# Reading an antibody interface with ThiS, swap by swap

The target was the thiamine biosynthesis protein ThiS from Methanobacterium: MEMKINIKGQETKDLKINSSSVKDVLQELDINSTEVVVKKDGIIIHEDHILNNEDEITVIKVVFGG

The starting antibody Fv, with heavy (HC) and light (LC) chains each numbered sequentially, was: VH: QVQLQESGPGLVKPSETLSLTCTVSGGSVSSDDYSWGWIRQPPGKGLEWIGSILDSGSINYNPSLKSRVTISVDTSKNQFSLKMNSMTAADTAVYYCARGKLVEREDTDTIDRGNLDYWGQGTLVTVSS VL: QSALTQPPSVSGAPGQRVAISCTGSSANIGAGNSVHWYQQLPRTAPKLLIYGNNKRPSGVPDRFSGSQSGTSASLVITGLQPEDEADYFCQSGDSSKNSSVFGTGTKVTVL

Predicted starting complex, target first:
Amino acid sequence: MEMKINIKGQETKDLKINSSSVKDVLQELDINSTEVVVKKDGIIIHEDHILNNEDEITVIKVVFGG
Amino acid sequence: QVQLQESGPGLVKPSETLSLTCTVSGGSVSSDDYSWGWIRQPPGKGLEWIGSILDSGSINYNPSLKSRVTISVDTSKNQFSLKMNSMTAADTAVYYCARGKLVEREDTDTIDRGNLDYWGQGTLVTVSS
Amino acid sequence: QSALTQPPSVSGAPGQRVAISCTGSSANIGAGNSVHWYQQLPRTAPKLLIYGNNKRPSGVPDRFSGSQSGTSASLVITGLQPEDEADYFCQSGDSSKNSSVFGTGTKVTVL
């Protein structure tokens, strides 16, 4: 499937993705799911959430501030 | 207001597994922009962070405890839980559950997950024969 | 994992100012991670006192203030009152381990 993936602080990318869950998409992109959250439509989505063709997601790094 | 309540055994034998549950009321463990965590405090000593789970399902653990700790969520019961294997006397402590609020940081393009704005009352767990 | 270092105790008379240091390293406070502060009254759970280095939750008096510089942070209590006698803990993150760390704790005594 084709998706628009925004990695916060980088330019948006249109990518071909073979996976469907958020967790598996992150793994396909070599992104550690414990270091980020994924937003769709302004809300944080669960790593088991199933993504569809032409979905747009934003990947944001999570830091421990306390 | 959100309230958190720890439940579980107060006494655990050495080498056995601790199981604790935190029940959330006045809010949902599935709520957007929160993390749910466990902290412990040995009697007369300081606070030690055990780990936390984000509403995304992502989990982080204290590296020194990671090999024997599991955190999980049961959304149907509005609860999150702690299992800690291979308990020893050094694990005797008050165990707290807590909620953290995720805060977006515009200066770094990141999300800060660390503050703990609501705490349970704590439950003493003693490890003894 | 190293705790953030705090003095074991500080004391002051009612109405005075006390300051509590929280000393970290380049891996935590010095990496730009926020510092949070908690008050723990005797035999109670900790309560969030300061978050994001210097912000007060609703209901926390303005005589409590926080700051961060370099690898260290500070909590200041002005107009010290008897009910401020408690343990105080700082907290920050470790960027390299995706983990959180508390300070060693400081007992504030009101004379």
């Amino acid at each position: 499937m084709e998706m628009k993936i925004n990695i916060k602080g980088q330019e948006t990318k249109d990518l071909k993705i073979n996976s469907s869950s958020v967790k598996d998409v992150l793994q396909e992109l070599d992104i550690n799911s414990t270091e980020v959250v994924v937003k769709k439509d302004g809300i944080i989505i669960h790593e088991d959430h199933i993504l569809n063709n032409e979905d747009e997601i934003t990947v944001i790094k999570v830091v421990f501030g306390g | 207001q959100v309230q958190l309540q720890e439940s579980g055994p107060g006494l655990v034998k050495p080498s056995e597994t601790l199981s604790l549950t935190c029940t959330v009321s006045g809010g949902s463990v599935s709520s957007d922009d929160y993390s749910w965590g466990w902290i412990r405090q040995p009697p007369g000593k300081g606070l030690e962070w055990i780990g936390s789970i984000l509403d995304s399902g992502s989990i982080n653990y204290n590296p020194s405890l990671k090999s024997r700790v599991t955190i999980s969520v049961d959304t149907s019961k509005n609860q999150f839980s702690l299992k800690m294997n291979s308990m020893t006397a050094a694990d005797t402590a008050v165990y707290y559950c807590a909620r953290g609020k995720l805060v977006e940081r515009e200066d770094t393009d990141t999300i800060d997950r660390g503050n703990l704005d609501y705490w349970g009352q704590g439950t003493l767990v003693t490890v003894s024969s | 994992q190293s705790a953030l270092t705090q003095p074991p105790s500080v004391s002051g008379a009612p109405g005075q100012r006390v300051a509590i240091s929280c000393t970290g390293s380049s891996a935590n406070i010095g990496a730009g991670n926020s510092v949070h502060w908690y008050q723990q009254l005797p035999r109670t759970a900790p309560k969030l006192l300061i978050y994001g280095n210097n912000k007060r939750p609703s209901g926390v008096p303005d005589r409590f203030s926080g700051s961060q510089s370099g690898t260290s942070a500070s909590l200041v209590i002005t107009g010290l009152q008897p009910e401020d006698e408690a343990d105080y803990f700082c907290q920050s993150g470790d960027s390299s381990k995706n983990s959180s760390v508390f300070g060693t704790g400081t007992k504030v005594t009101v004379l």

All structures and binding changes described here were predicted by computation, not observed in experiments.

## 1. HC L54A

HC L54, in CDR-H2, lightly brushed target V37 and V62. With alanine there, predicted affinity fell. No reliable pose emerged, but leucine may have helped cover these hydrophobic valines.

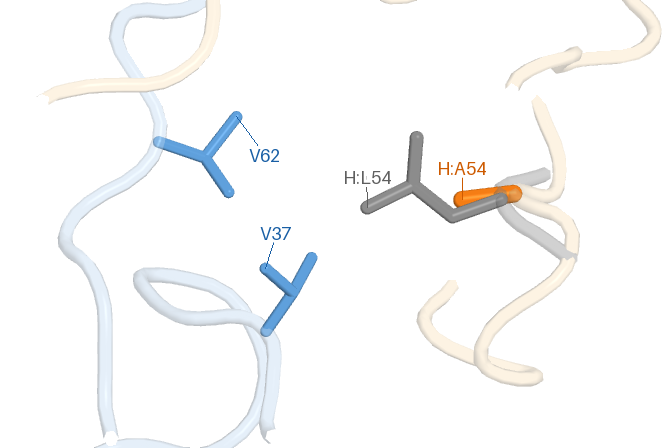
HC L54A near target V37 and V62, with the old side chain gray, the new one orange and target residues blue. In every panel, a dashed line is a polar contact in that particular model; some don't hold up in repeat predictions, and the text doesn't count them.

## 2. HC S58D

HC S58, also in CDR-H2, grazed target S33, T34 and E47. Aspartate was disfavored by the calculation. Its placement was uncertain, though repulsion from target E47 was a plausible cause.

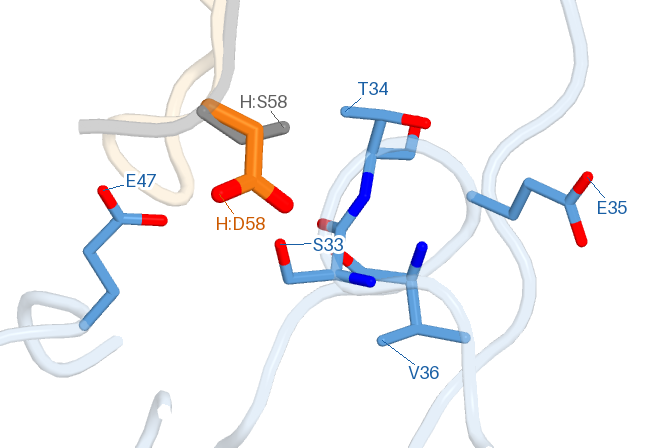
HC S58D overlaid on the earlier pose, near target S33, T34, E35 and E47.

## 3. LC S34H

LC S34, in CDR-L1, just reached the target's terminal G65 and G66. The histidine variant ranked about level and was not kept. Its ring rested on target G66, and HC E106 gained a salt bridge to target K8, but LC N98 lost its hydrogen bond to target E35. These changes may have cancelled out.

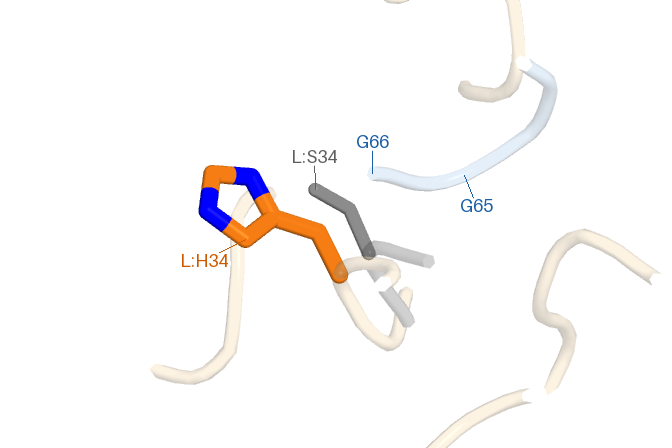
LC S34H beside target G65 and G66.

## 4. HC G57S

HC G57, in CDR-H2, made faint contact with target H46 and E47. Serine ranked lower. The complex could not be modelled confidently; perhaps this loop needed glycine's small size or backbone freedom.

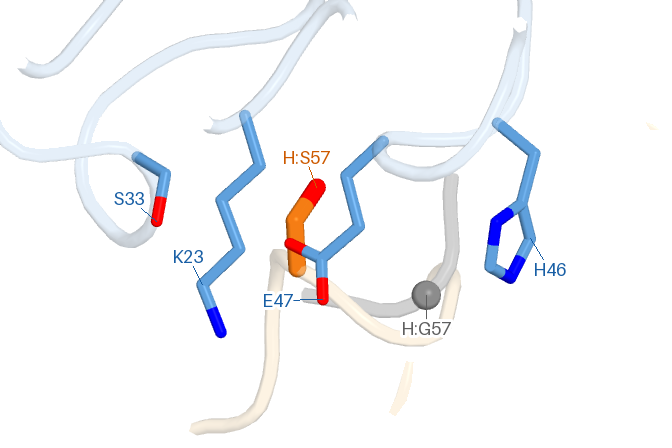
HC G57S overlaid on the earlier pose, near target H46 and E47.

## 5. HC S56Y, HC L102F, HC G114S and LC D94T

HC S56, in CDR-H2, shared a backbone hydrogen bond with target E47. In CDR-H3, HC L102 grazed target I44, and HC G114 target G65 and G66. LC D94, in CDR-L3, had no stable contact. The combination was inferior by the score and gave no dependable pose. Added bulk may have crowded the interface, but no single swap could be blamed.

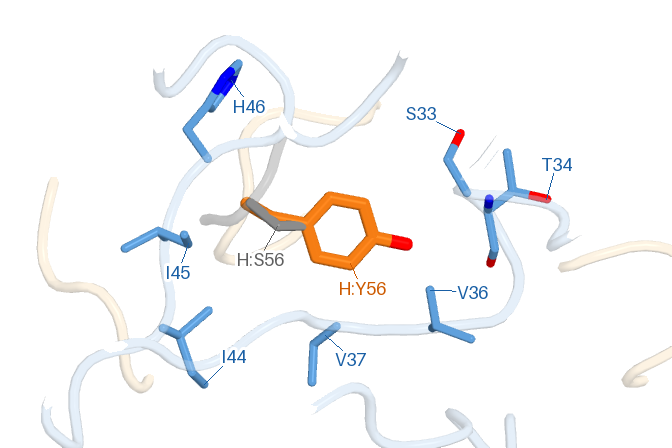
HC S56Y near target V36, V37, I44 and H46.

## 6. HC R113Y

HC R113, in CDR-H3, lay against target V62 and F64 and paired its backbone with target V63. With tyrosine, predicted affinity rose sharply, and this variant became the current lead.

Tyrosine kept those contacts and also reached target V37. HC L54 settled onto target V62 and F64, and HC N60 onto target T34, while LC N98 lost its bond to target E35. An aromatic ring probably suited this hydrophobic patch better than arginine's positive charge.

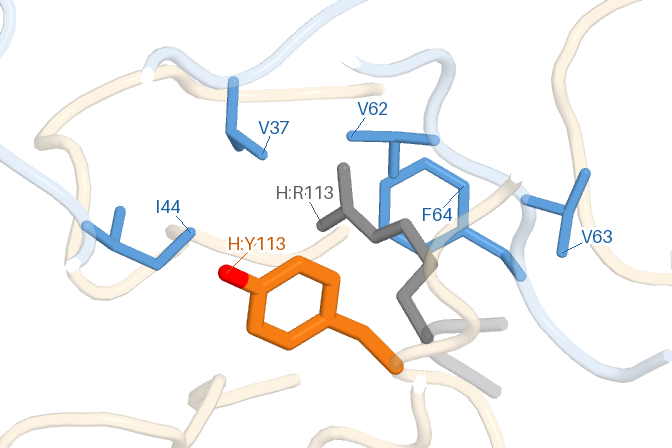
HC R113Y among target V37, V62, V63 and F64.

## 7. HC D55K

HC D55, in CDR-H2, rested on target I44. Reversing its charge left predicted affinity about unchanged, so the current lead stood. Lysine kept the packing and hydrogen-bonded to the backbone of target I44. Charge seemed to matter little here.

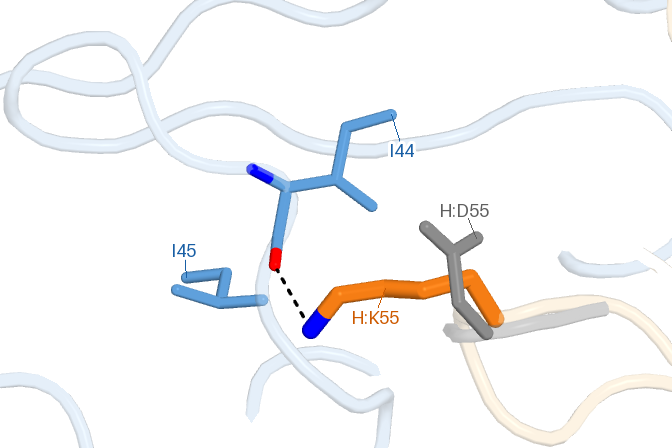
HC D55K beside target I44 and I45.

## 8. HC E104Q

HC E104, in CDR-H3, formed a salt bridge with target K39. The calculation disfavored glutamine. A neutral hydrogen bond replaced the bridge, and HC E106 also lost its salt bridge to target K8. Since glutamine is similar in size to glutamate, the missing charge was the likely cost.

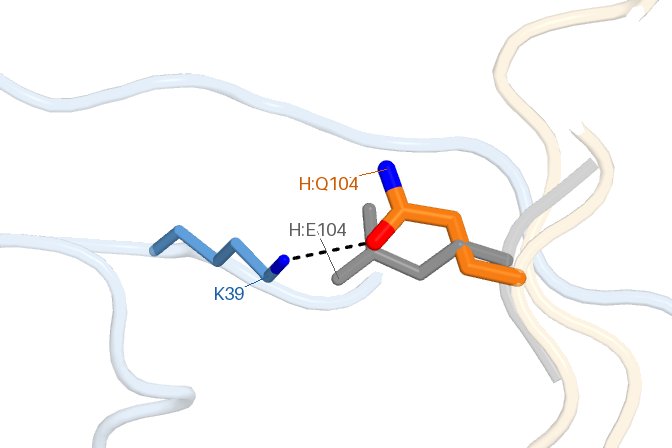
HC E104Q facing target K39.

## 9. HC Y113E

HC Y113 covered target V37, V62 and F64 while bonding to the backbone of target V63. Glutamate was superior by the score and was carried forward.

It kept the contacts with target V63 and F64 and added hydrogen bonds to the backbone of target G65 and G66. HC E104 gained a salt bridge to target K8 and LC N33 met target V63, while HC W49, N60 and D112 lost packing contacts. Securing the target's tail, which neither arginine nor tyrosine had bonded to, may have outweighed the reduced hydrophobic cover.

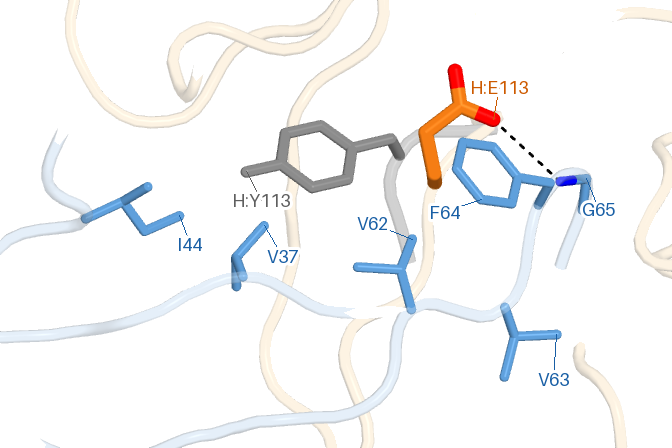
HC Y113E near target V37, V63, F64 and G65.

## 10. HC S58T

HC S58 now hydrogen-bonded to the backbone of target S33. Threonine ranked about the same and was not adopted. It leaned on target T34 and bonded to the backbone of target V36 instead. A small, neutral hydroxyl side chain apparently fitted where aspartate had not.

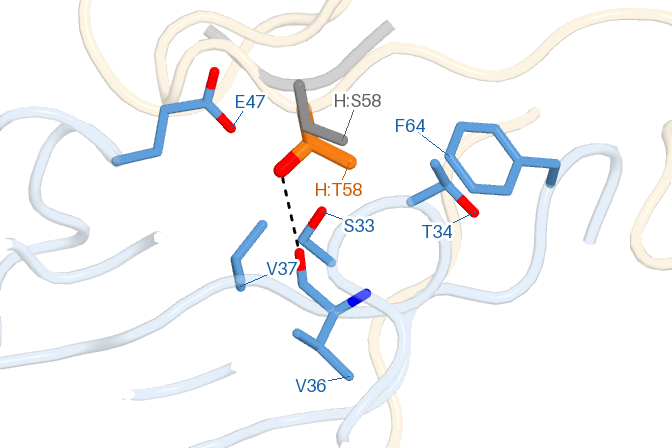
HC S58T near target S33, T34 and V36.

## 11. HC N60V, HC E104D, HC E106Q and HC I111F

HC N60, in CDR-H2, touched target F64. In CDR-H3, HC E104 bridged to target K8 and K39, HC E106 had no lasting contact, and HC I111 lay on target I60 while pairing with the backbone of target K61 and V63. Predicted affinity fell steeply, and no trustworthy pose remained. A shorter acid or a bulky ring could have disturbed CDR-H3, though the effects were inseparable.

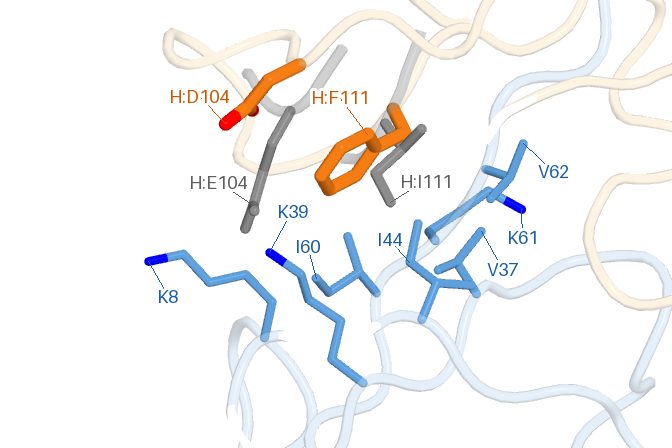
HC I111F and HC E104D near target K8, K39, I60 and K61.

## 12. LC G93A

LC G93, in CDR-L3, shared a backbone hydrogen bond with target G65. Alanine was neither favored nor disfavored, and the current lead stayed. It retained the bond and added packing on target G65. HC W49 and S52 gained contact with target F64, but HC L54 left target V62 and HC T110 left target K61, suggesting an even trade.

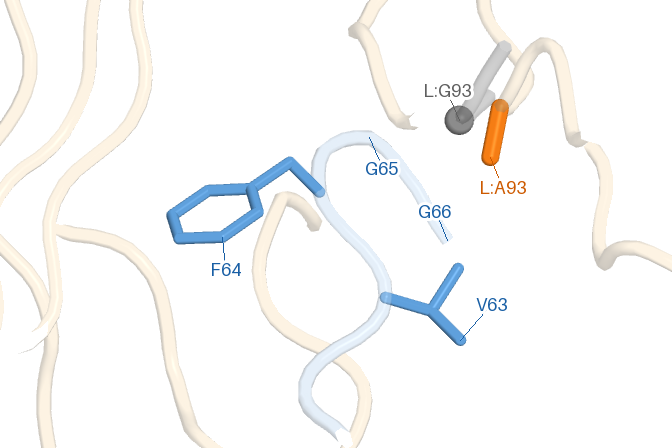
LC G93A beside target F64, G65 and G66.

## 13. HC D32Y, HC S56K, HC E104S and LC S34E

HC D32, in CDR-H1, had no consistent partner. HC S56 bonded to target E47, HC E104 paired with target K8 and K39, and LC S34 held target G66. This variant ranked far lower and could not be placed reliably. Removing the HC E104 charge plausibly contributed, as in variant 8.

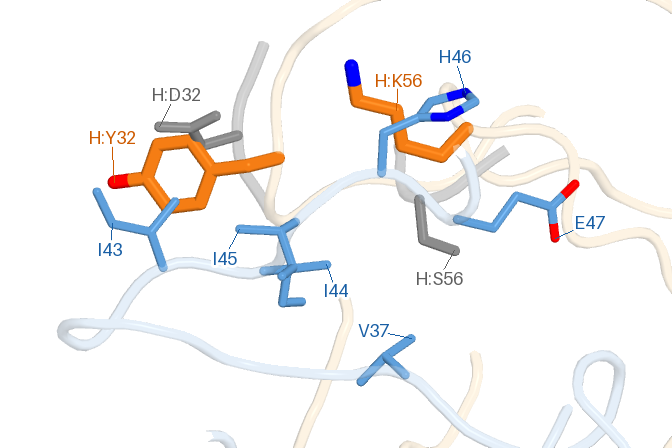
HC S56K and HC D32Y overlaid on the earlier pose, near target I43, I44, H46 and E47.

## 14. HC D55K, HC I111L, LC G93A and LC S99A

HC D55 skimmed target I44 and H46, and HC I111 lay along target I60, K61 and V63. In CDR-L3, LC G93 bonded to target G65 and LC S99 grazed target F64. The calculation favored this combination, and all four swaps entered the current lead.

HC L111 kept its backbone pairing but shifted its packing from target I60 to V37. HC K55 bonded to target I44, LC A93 pressed on target G65, and LC A99 remained peripheral. HC W49 and S52 closed on target F64, although HC E104 lost target K8. HC D55K and LC G93A had each been neutral alone, so the gain may have come from the other swaps or from their combination.

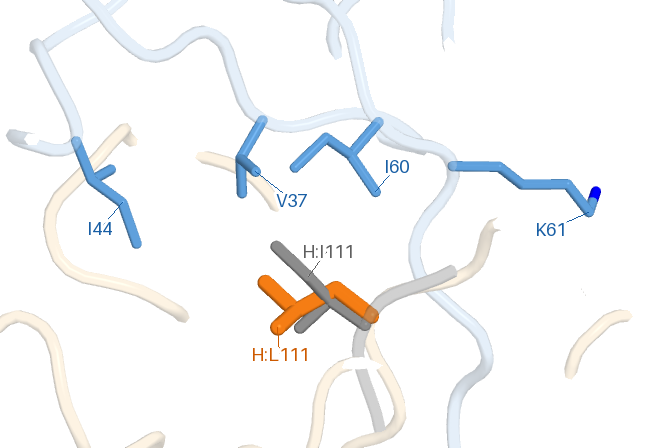
HC I111L near target V37, I60 and K61.

## 15. HC S56M, HC E104Q, HC D112S and LC N98I

HC S56 bonded to target E47, HC E104 paired with target K39, and HC D112, in CDR-H3, touched target V63 and G66. LC N98, in CDR-L3, hydrogen-bonded to the backbone of target V62 and F64. The variant was far inferior by the score, with its pose unresolved. HC E104Q had already been disfavored alone, and isoleucine lacks asparagine's hydrogen-bonding side chain, so both were suspects.

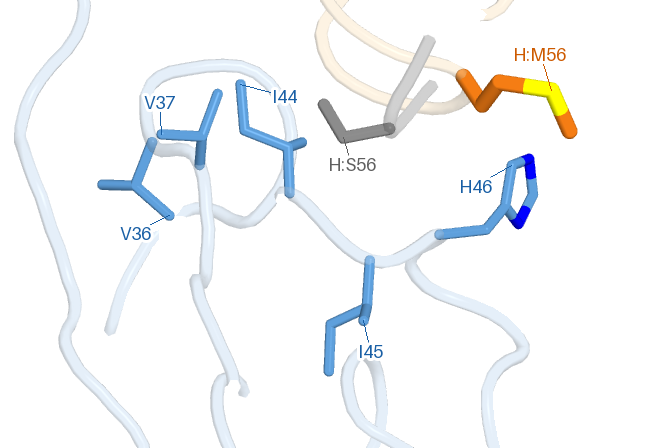
HC S56M overlaid on the earlier pose, near target V37, I44 and H46.

## 16. HC N60G

HC N60 hydrogen-bonded to target E35 and rested on target F64. Predicted affinity held about steady with glycine, which was not retained. Glycine scarcely reached target F64, but LC N98 moved against that ring, possibly compensating.

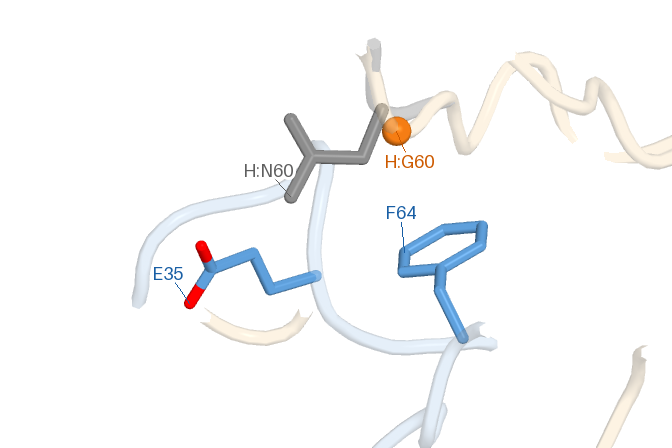
HC N60G near target E35 and F64.

## 17. HC L54F, HC S58R, HC T110K and LC S34E

HC L54 covered target V62 and F64, HC S58 bonded to the backbone of target V36, and HC T110, in CDR-H3, touched target V63. LC S34 brushed target G65 and G66. The calculation strongly disfavored this set. With no credible pose, contacts offered no explanation, though every swap added bulk and most added charge.

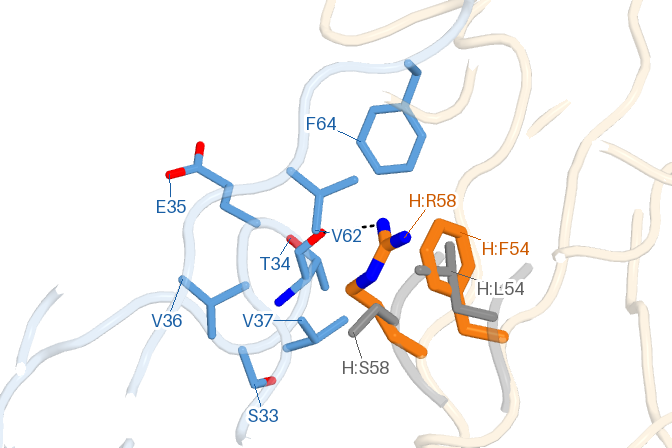
HC S58R and HC L54F near target T34, V36, V62 and F64.

## What the predictions favored

Variant 14 was the best overall and ranked far above the start. It carried HC D55K, I111L and R113E with LC G93A and S99A: VH: QVQLQESGPGLVKPSETLSLTCTVSGGSVSSDDYSWGWIRQPPGKGLEWIGSILKSGSINYNPSLKSRVTISVDTSKNQFSLKMNSMTAADTAVYYCARGKLVEREDTDTLDEGNLDYWGQGTLVTVSS VL: QSALTQPPSVSGAPGQRVAISCTGSSANIGAGNSVHWYQQLPRTAPKLLIYGNNKRPSGVPDRFSGSQSGTSASLVITGLQPEDEADYFCQSADSSKNASVFGTGTKVTVL

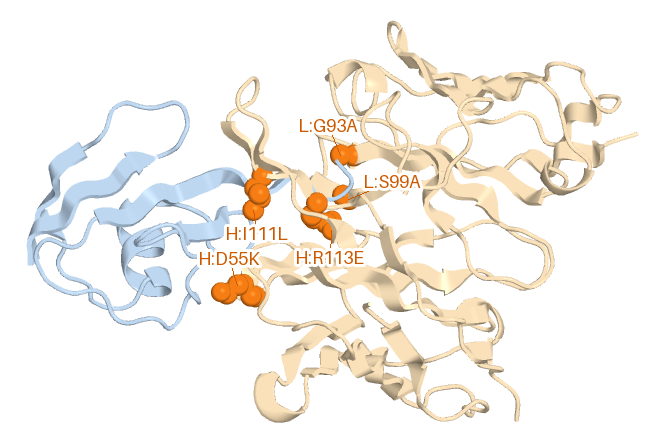
The final complex, with the target pale blue, the binder pale orange and side chains changed from the start as orange spheres.

The predictions favored a binder that followed the backbone of the target's last strand and tail, K61 to G66, through HC L111 and E113, supported by LC H36, A93, N98 and S100. At HC position 113, tyrosine ranked far above arginine, and glutamate higher still.

Hydrophobic side chains at HC W49, L54 and L111 covered the patch formed by target V37, V62 and F64. An acid was preferred at HC E104, opposite target K39, while HC E106 paired with target K8. In CDR-H2, the predictions favored glycine at HC position 57 and serine or threonine at HC position 58, whereas HC positions 55 and 60 tolerated the single swaps tried.

The changes to avoid, by these calculations, were trimming HC L54, enlarging HC G57, placing an acid at HC S58 and neutralizing HC E104. Combinations that added bulky residues to CDR-H2 or CDR-H3 also ranked lower, although the individual causes remained uncertain.